The target is a gamma-glutamylcyclotransferase family protein from an unclassified Thiomicrorhabdus.

Target sequence: MNLFTYGSLMFPEVWQRVVRGNYASRKAYVSGMRRFAVKDELYPAVVEGKVEDRVDGVLYGGLNESDLMLLDVFEGDQYVRQTVTVTLEGGETTQAEVYVFKAQFRNLLEDRDWDAGQFGLQYLQEFIQREKDNFDLSRID

Starting nanobody, numbered sequentially along the chain: EVQLVESGGGVVQPGGSLRLSCVASRITFSGRSIAWYRQTPGNQRDWLATILEGDRTVYADSVKGRFTVSRDNAKNTVYLQMNSLRPEDTALYYCRDKGGNYWGQGTLVTVSS

Predicted complex (target, then binder):
Amino acid sequence: MNLFTYGSLMFPEVWQRVVRGNYASRKAYVSGMRRFAVKDELYPAVVEGKVEDRVDGVLYGGLNESDLMLLDVFEGDQYVRQTVTVTLEGGETTQAEVYVFKAQFRNLLEDRDWDAGQFGLQYLQEFIQREKDNFDLSRID
Amino acid sequence: EVQLVESGGGVVQPGGSLRLSCVASRITFSGRSIAWYRQTPGNQRDWLATILEGDRTVYADSVKGRFTVSRDNAKNTVYLQMNSLRPEDTALYYCRDKGGNYWGQGTLVTVSS
């Protein structure tokens, strides 16, 4: 199973705290979705957007089911997995799962994109500390 | 205000069983992810098990096969059935509603001969 990530899971420091396996990653994007910052949180969400909308991210390939269940636990009740077509560098397409924000929580979205560069440079360590109890694996780091 | 209350903790000999309960007020557990954690003094809380939407269940390797999480929506209650208990299972056990980040106060389990 492939997983398209667009937020904190793009960062190895987060990814490695959730999954147990090692998976190859590639740059990709999904069309027809928009990414937003979540109010008072360091993480983002995506929802269905216009056909011209695009979200850049990272595709992880070949996930086993047990790691997908750990990811479901990590993402929690605000998100649901759904299958989308992603485009890789060079134009190749493939199917992947993506965590989409549930409609009932859309009032928590801010009308701004989430800044992945700022997150990696400034907020990654704070995110890890804030979310330590949301890493459903008993890992100490 | 939302409150989660754990119960069912106690003293048990190695190899014994306990069933913990987590009862919620002011929220409905149906359709929510509810997790069990435990903590020993001076340590980070350890995740044990989660019951997800659709009653899918996920377990930490340390308890898989010995612990079972379940839900009774009519009673607004989540359970943790703990079998084949070991001294290292001695801890304060918490339930958690991840979506609202609500924690109970915990129930103490002591496994000792």

All the structures and binding effects here were computed, and none was measured.

## Step 1: L52F

We began in the binder's CDR2, where L52 rested against the target's helical residues D72 and V73. As a result of L52F, predicted affinity was lost. The ring kept both partners, and the binder's W47 reached V73, but its K98 lost a hydrogen bond to the V73 backbone. The extra bulk may have shifted the fit.

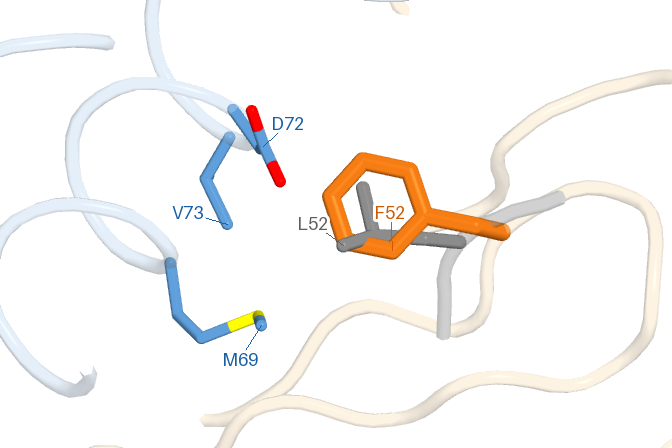
L52F beside target M69, D72 and V73, with the old side chain gray, the new one orange and target residues blue. Dashes in these pictures mark polar contacts in a single prediction; the text counts only contacts that most of the models share.

## Step 2: K98R

In CDR3, K98 hydrogen-bonded to the backbone of target V73 and F74 and lay against N134. Relative to the starting design, K98R made a poorer predicted binder. Arginine added contact with G76 and a hydrogen bond to N134 but gave up the bond to V73, perhaps an unfavorable trade here.

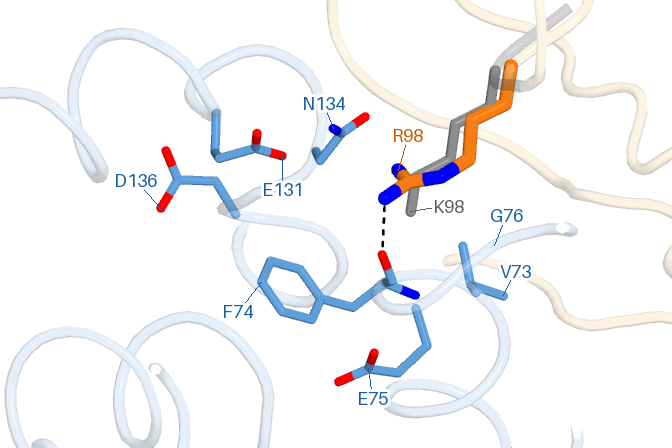
K98R near target V73, F74, G76 and N134.

## Step 3: G99L

Next door, G99 only grazed the target's D77. So, G99L versus the starting design: the variant was predicted to bind far tighter, and it became the current lead. Leucine settled against target loop residues D77 and F105, probably covering surface that glycine had left bare.

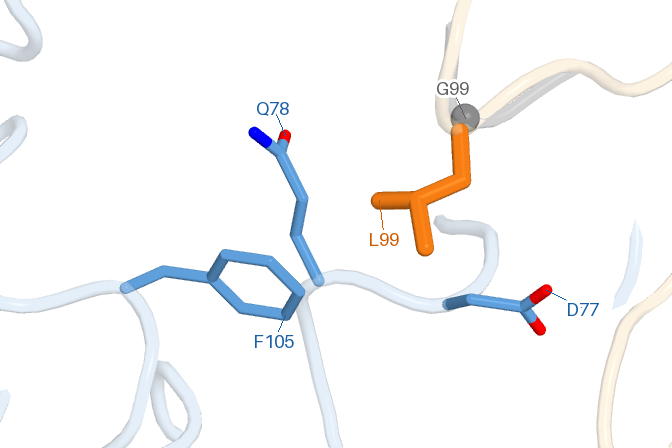
G99L with target D77, Q78 and F105.

## Step 4: G31H+K98Y

G31, in CDR1, hardly reached target D77, while K98 now bonded to the F74 backbone and touched N134. With G31H+K98Y, much of the predicted affinity was lost. No reliable binding pose emerged. Removing lysine's charged tip could have mattered, but neither mutation was tried alone.

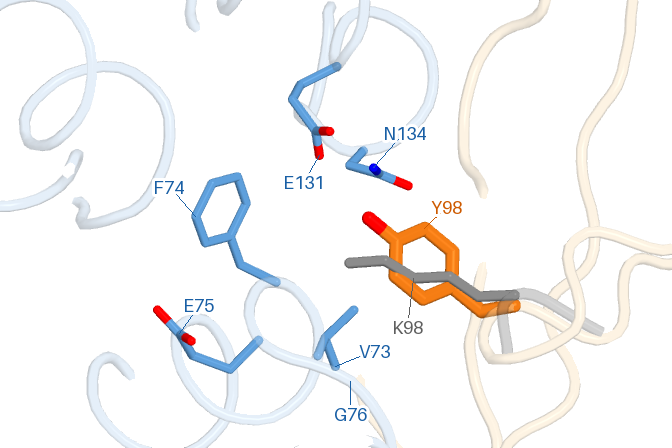
K98Y near target F74 and N134, with the variant laid onto the earlier design's pose.

## Step 5: L52Q

We returned to L52, still against target D72 and V73. Relative to the current lead, L52Q made a far poorer predicted binder, which could not be placed with confidence. A polar amide was presumably a poor partner for the hydrophobic V73.

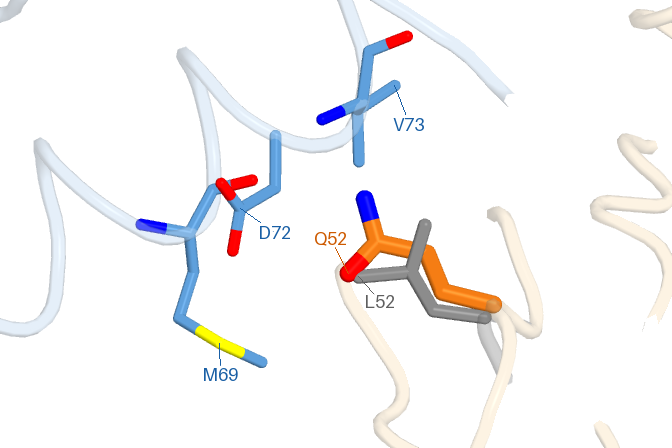
L52Q by target M69, D72 and V73, overlaid on the earlier design's pose.

## Step 6: V58S+K98L

V58, in CDR2, covered target M69, L70 and V73, and K98 engaged F74 and N134. This variant was predicted to bind far more weakly than the current lead, and its pose was uncertain. Serine offers less nonpolar surface and leucine's side chain cannot hydrogen-bond, so either might have been responsible.

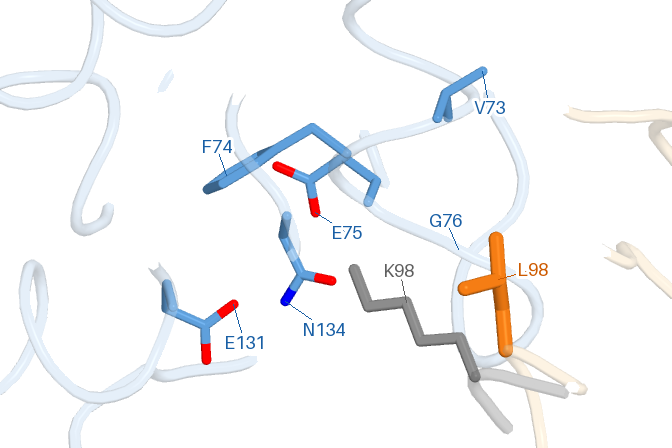
K98L near target F74 and N134, superimposed on the earlier design's pose.

## Step 7: L52Q+L99D

Here L52 sat on target D72 and V73, and L99 on D77 and F105. As a result of L52Q+L99D, computed affinity fell steeply, leaving no dependable pose. L52Q alone had done that already, so we learned little about the aspartate.

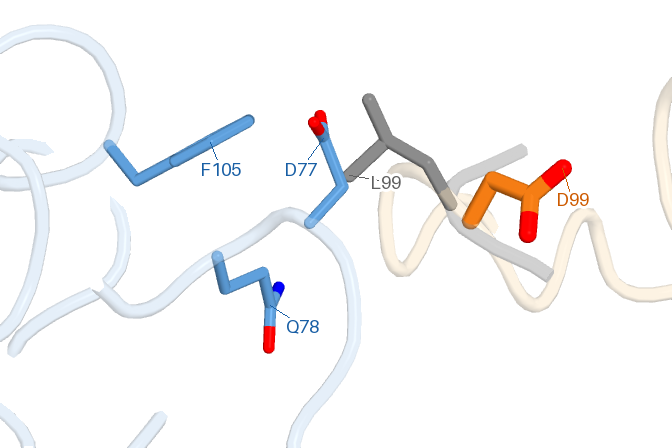
L99D with target D77, Q78 and F105.

## Step 8: L52T

Threonine next replaced the leucine facing target D72 and V73. Relative to the current lead, L52T made a much poorer predicted binder, again without a trustworthy pose. Being shorter and partly polar, threonine probably could not supply leucine's hydrophobic cover.

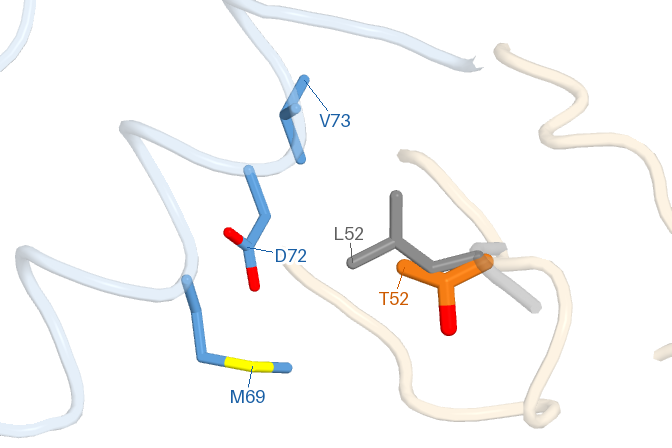
L52T beside target M69, D72 and V73, placed on the earlier design's pose.

## Step 9: S33N

In CDR1, S33 hydrogen-bonded to target D77 through both backbone and side chain. The S33N variant and the current lead were predicted to bind about the same, so serine stayed. Asparagine kept the backbone bond and traded the other for packing on D77. The binder's L52 lost touch with D72, while its D97 no longer sat close to the like-charged D77. These changes may have canceled out.

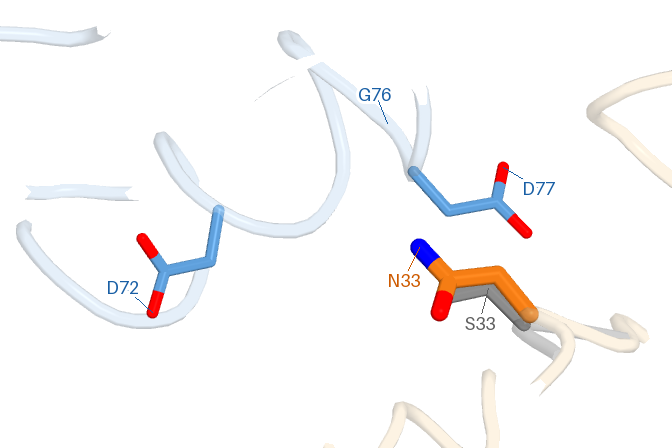
S33N with target D72, G76 and D77.

## Step 10: L99D

Now aspartate alone replaced L99, which leaned on target D77 and F105. As a result, a great deal of predicted affinity was lost. D99 hydrogen-bonded to the backbone of D77 and Q78, but it left F105 and put a negative charge beside D77. Repulsion and lost hydrophobic contact likely outweighed the new bonds.

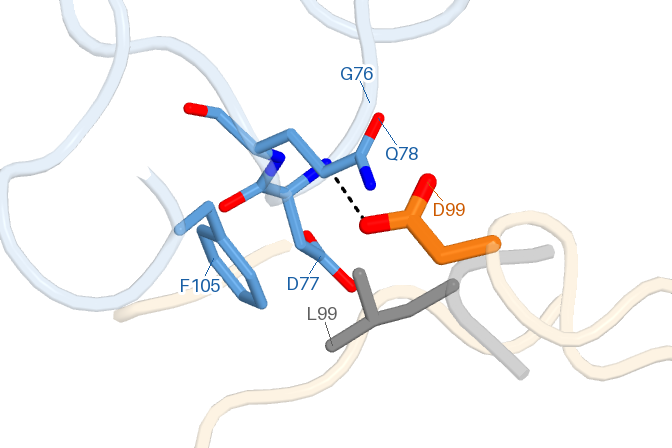
L99D among target G76, D77, Q78 and F105.

## Step 11: R96K+L99F

R96, in CDR3, hydrogen-bonded to target N134, and L99 lay against D77 and F105. Relative to the current lead, R96K+L99F made a far poorer predicted binder, with no convincing pose. Both swaps preserved general chemistry while changing shape, and we could not separate their effects.

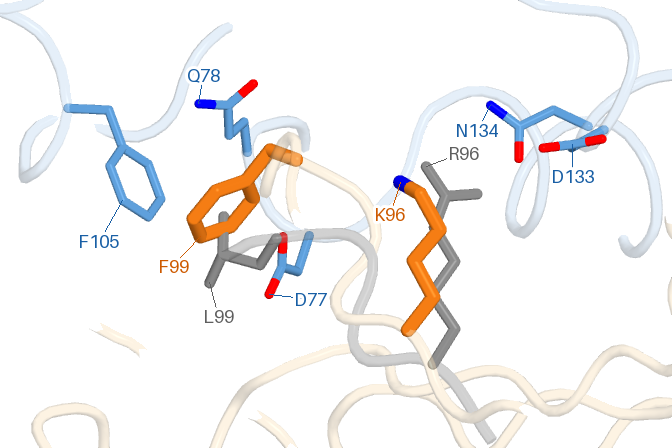
R96K+L99F with target D77, Q78, F105, D133 and N134.

## Step 12: L52M+K98R

L52 contacted target D72 and V73, while K98 bonded to the F74 backbone and touched N134. So, L52M+K98R versus the current lead: the variant was predicted to bind tighter, and both mutations were carried forward.

Methionine kept leucine's partners. Arginine hydrogen-bonded to N134 and the backbone of both V73 and F74, and rested on G76. The binder's D97 also ceased to crowd target D77. Flexible methionine may have accommodated this arrangement, but neither mutation can take sole credit, and K98R alone had set the starting design back.

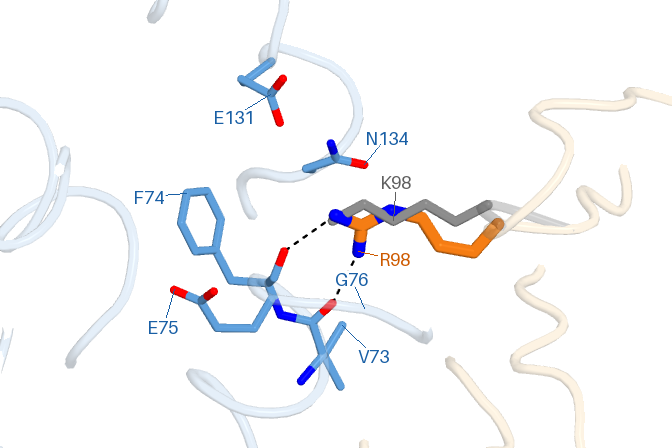
K98R with target V73, F74, G76 and N134.

## Step 13: S33N

We revisited S33, still hydrogen-bonded to target D77, now in the M52 and R98 background. As a result of S33N, predicted affinity was gained, and this became the current lead. As before, asparagine retained the backbone bond and packed against D77. This time position 52 kept its contact with target D72, which might explain the different outcome.

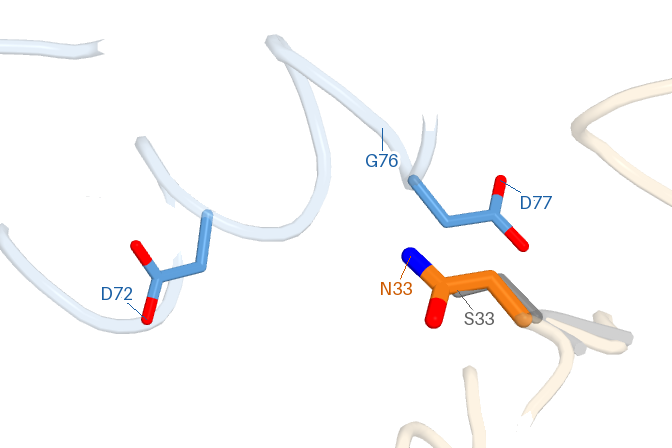
S33N alongside target D72, G76 and D77.

## Step 14: L99A

By now L99 touched target D77, Q78 and F105. Relative to the current lead, L99A made a far poorer predicted binder. Alanine only brushed D77, and the binder's framework Y37 stopped packing on target D133. A methyl group was apparently too short to cover this site.

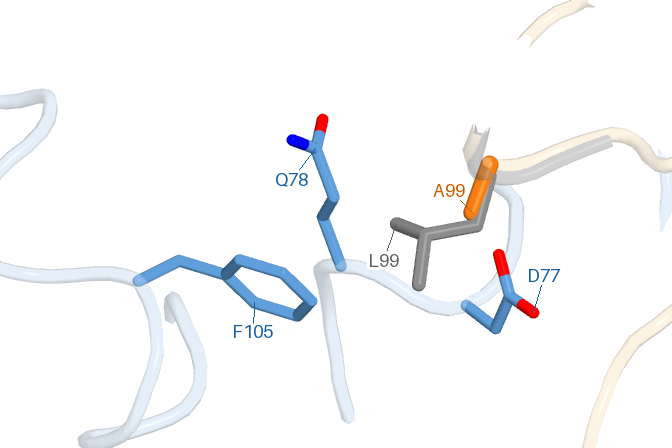
L99A facing target D77, Q78 and F105.

## Step 15: L99Y

Tyrosine then took leucine's place against target D77, Q78 and F105. The variant was predicted to bind more weakly than the current lead. The ring reached Q78 and F105 but not D77, and the binder's Y37 again lost its packing on D133. Bulk seemed to preserve part of the fit, though leucine's shape suited it better.

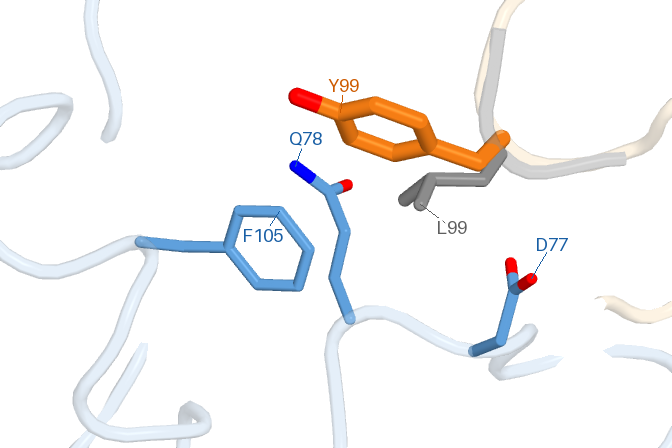
L99Y facing target D77, Q78 and F105.

## Step 16: R96T

R96 still supplied its hydrogen bond to target N134. With R96T, predicted affinity dropped sharply, and the pose became unreliable. Threonine was probably too short to reach N134, although losing the positive charge may also have mattered.

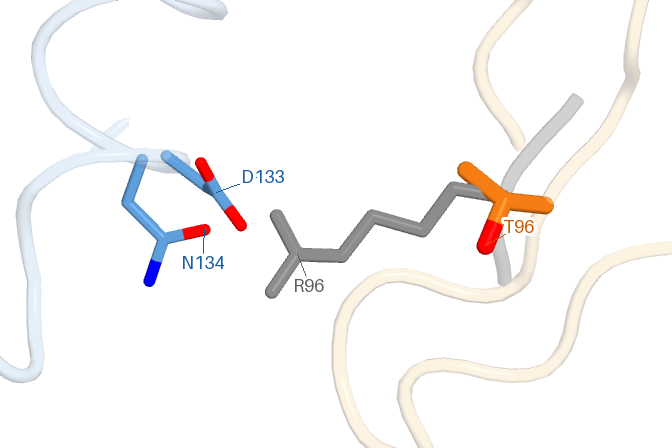
R96T near target D133 and N134.

## Step 17: L99G

This mutation put glycine back where L99 met target D77, Q78 and F105. So, L99G versus the current lead: the variant was predicted to bind far more weakly. Glycine scarcely touched D77. In the binder's framework, Y37 lost its packing on target D133, R45 its salt bridge to D133, and W47 its contact with V73. Leucine may therefore have helped seat the whole interface.

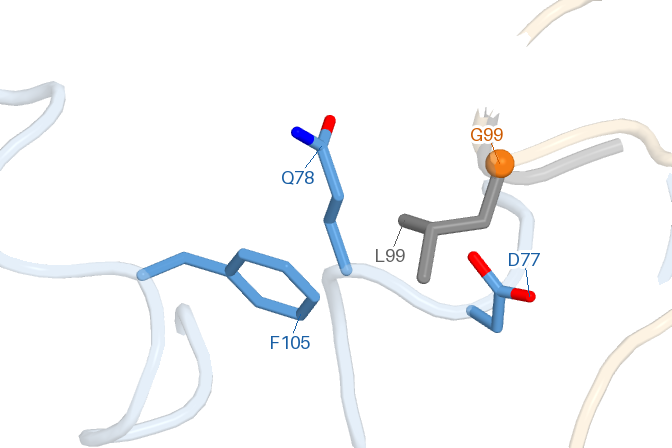
L99G facing target D77, Q78 and F105.

## What the predictions favored

The best design came from step 13 and carried S33N+L52M+K98R+G99L. It had a confidently modelled interface and was predicted to bind far better than the start.

Its sequence: EVQLVESGGGVVQPGGSLRLSCVASRITFSGRNIAWYRQTPGNQRDWLATIMEGDRTVYADSVKGRFTVSRDNAKNTVYLQMNSLRPEDTALYYCRDRLGNYWGQGTLVTVSS

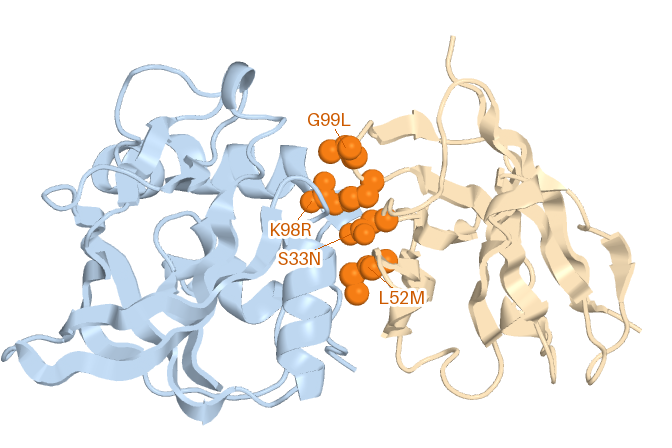
The final complex, with the target pale blue, the binder pale orange and side chains that differ from the start as orange spheres.

The predictions favored hydrophobic cover for the target's helix at M69, L70 and V73, supplied by the binder's W47, T50, M52 and V58. Position 52 did best with leucine, or methionine alongside R98. The clearest gain came from leucine at binder position 99, against target D77, Q78 and F105.

Polar contacts surrounded these patches. The predictions favored keeping the binder's R96 for target N134, and a long, positive side chain at 98 for the F74 backbone. R98 and N33, the latter against target D77, helped only in combination with other mutations. The framework's Y37, R45 and W103 met target D133, and the binder's R56 and D61 formed salt bridges with target D72 and R20, though none of these was varied.

On the binder, the predictions argued against polar or aromatic residues at 52, a short side chain at 96, and tiny, acidic or, less severely, tyrosine replacements at 99.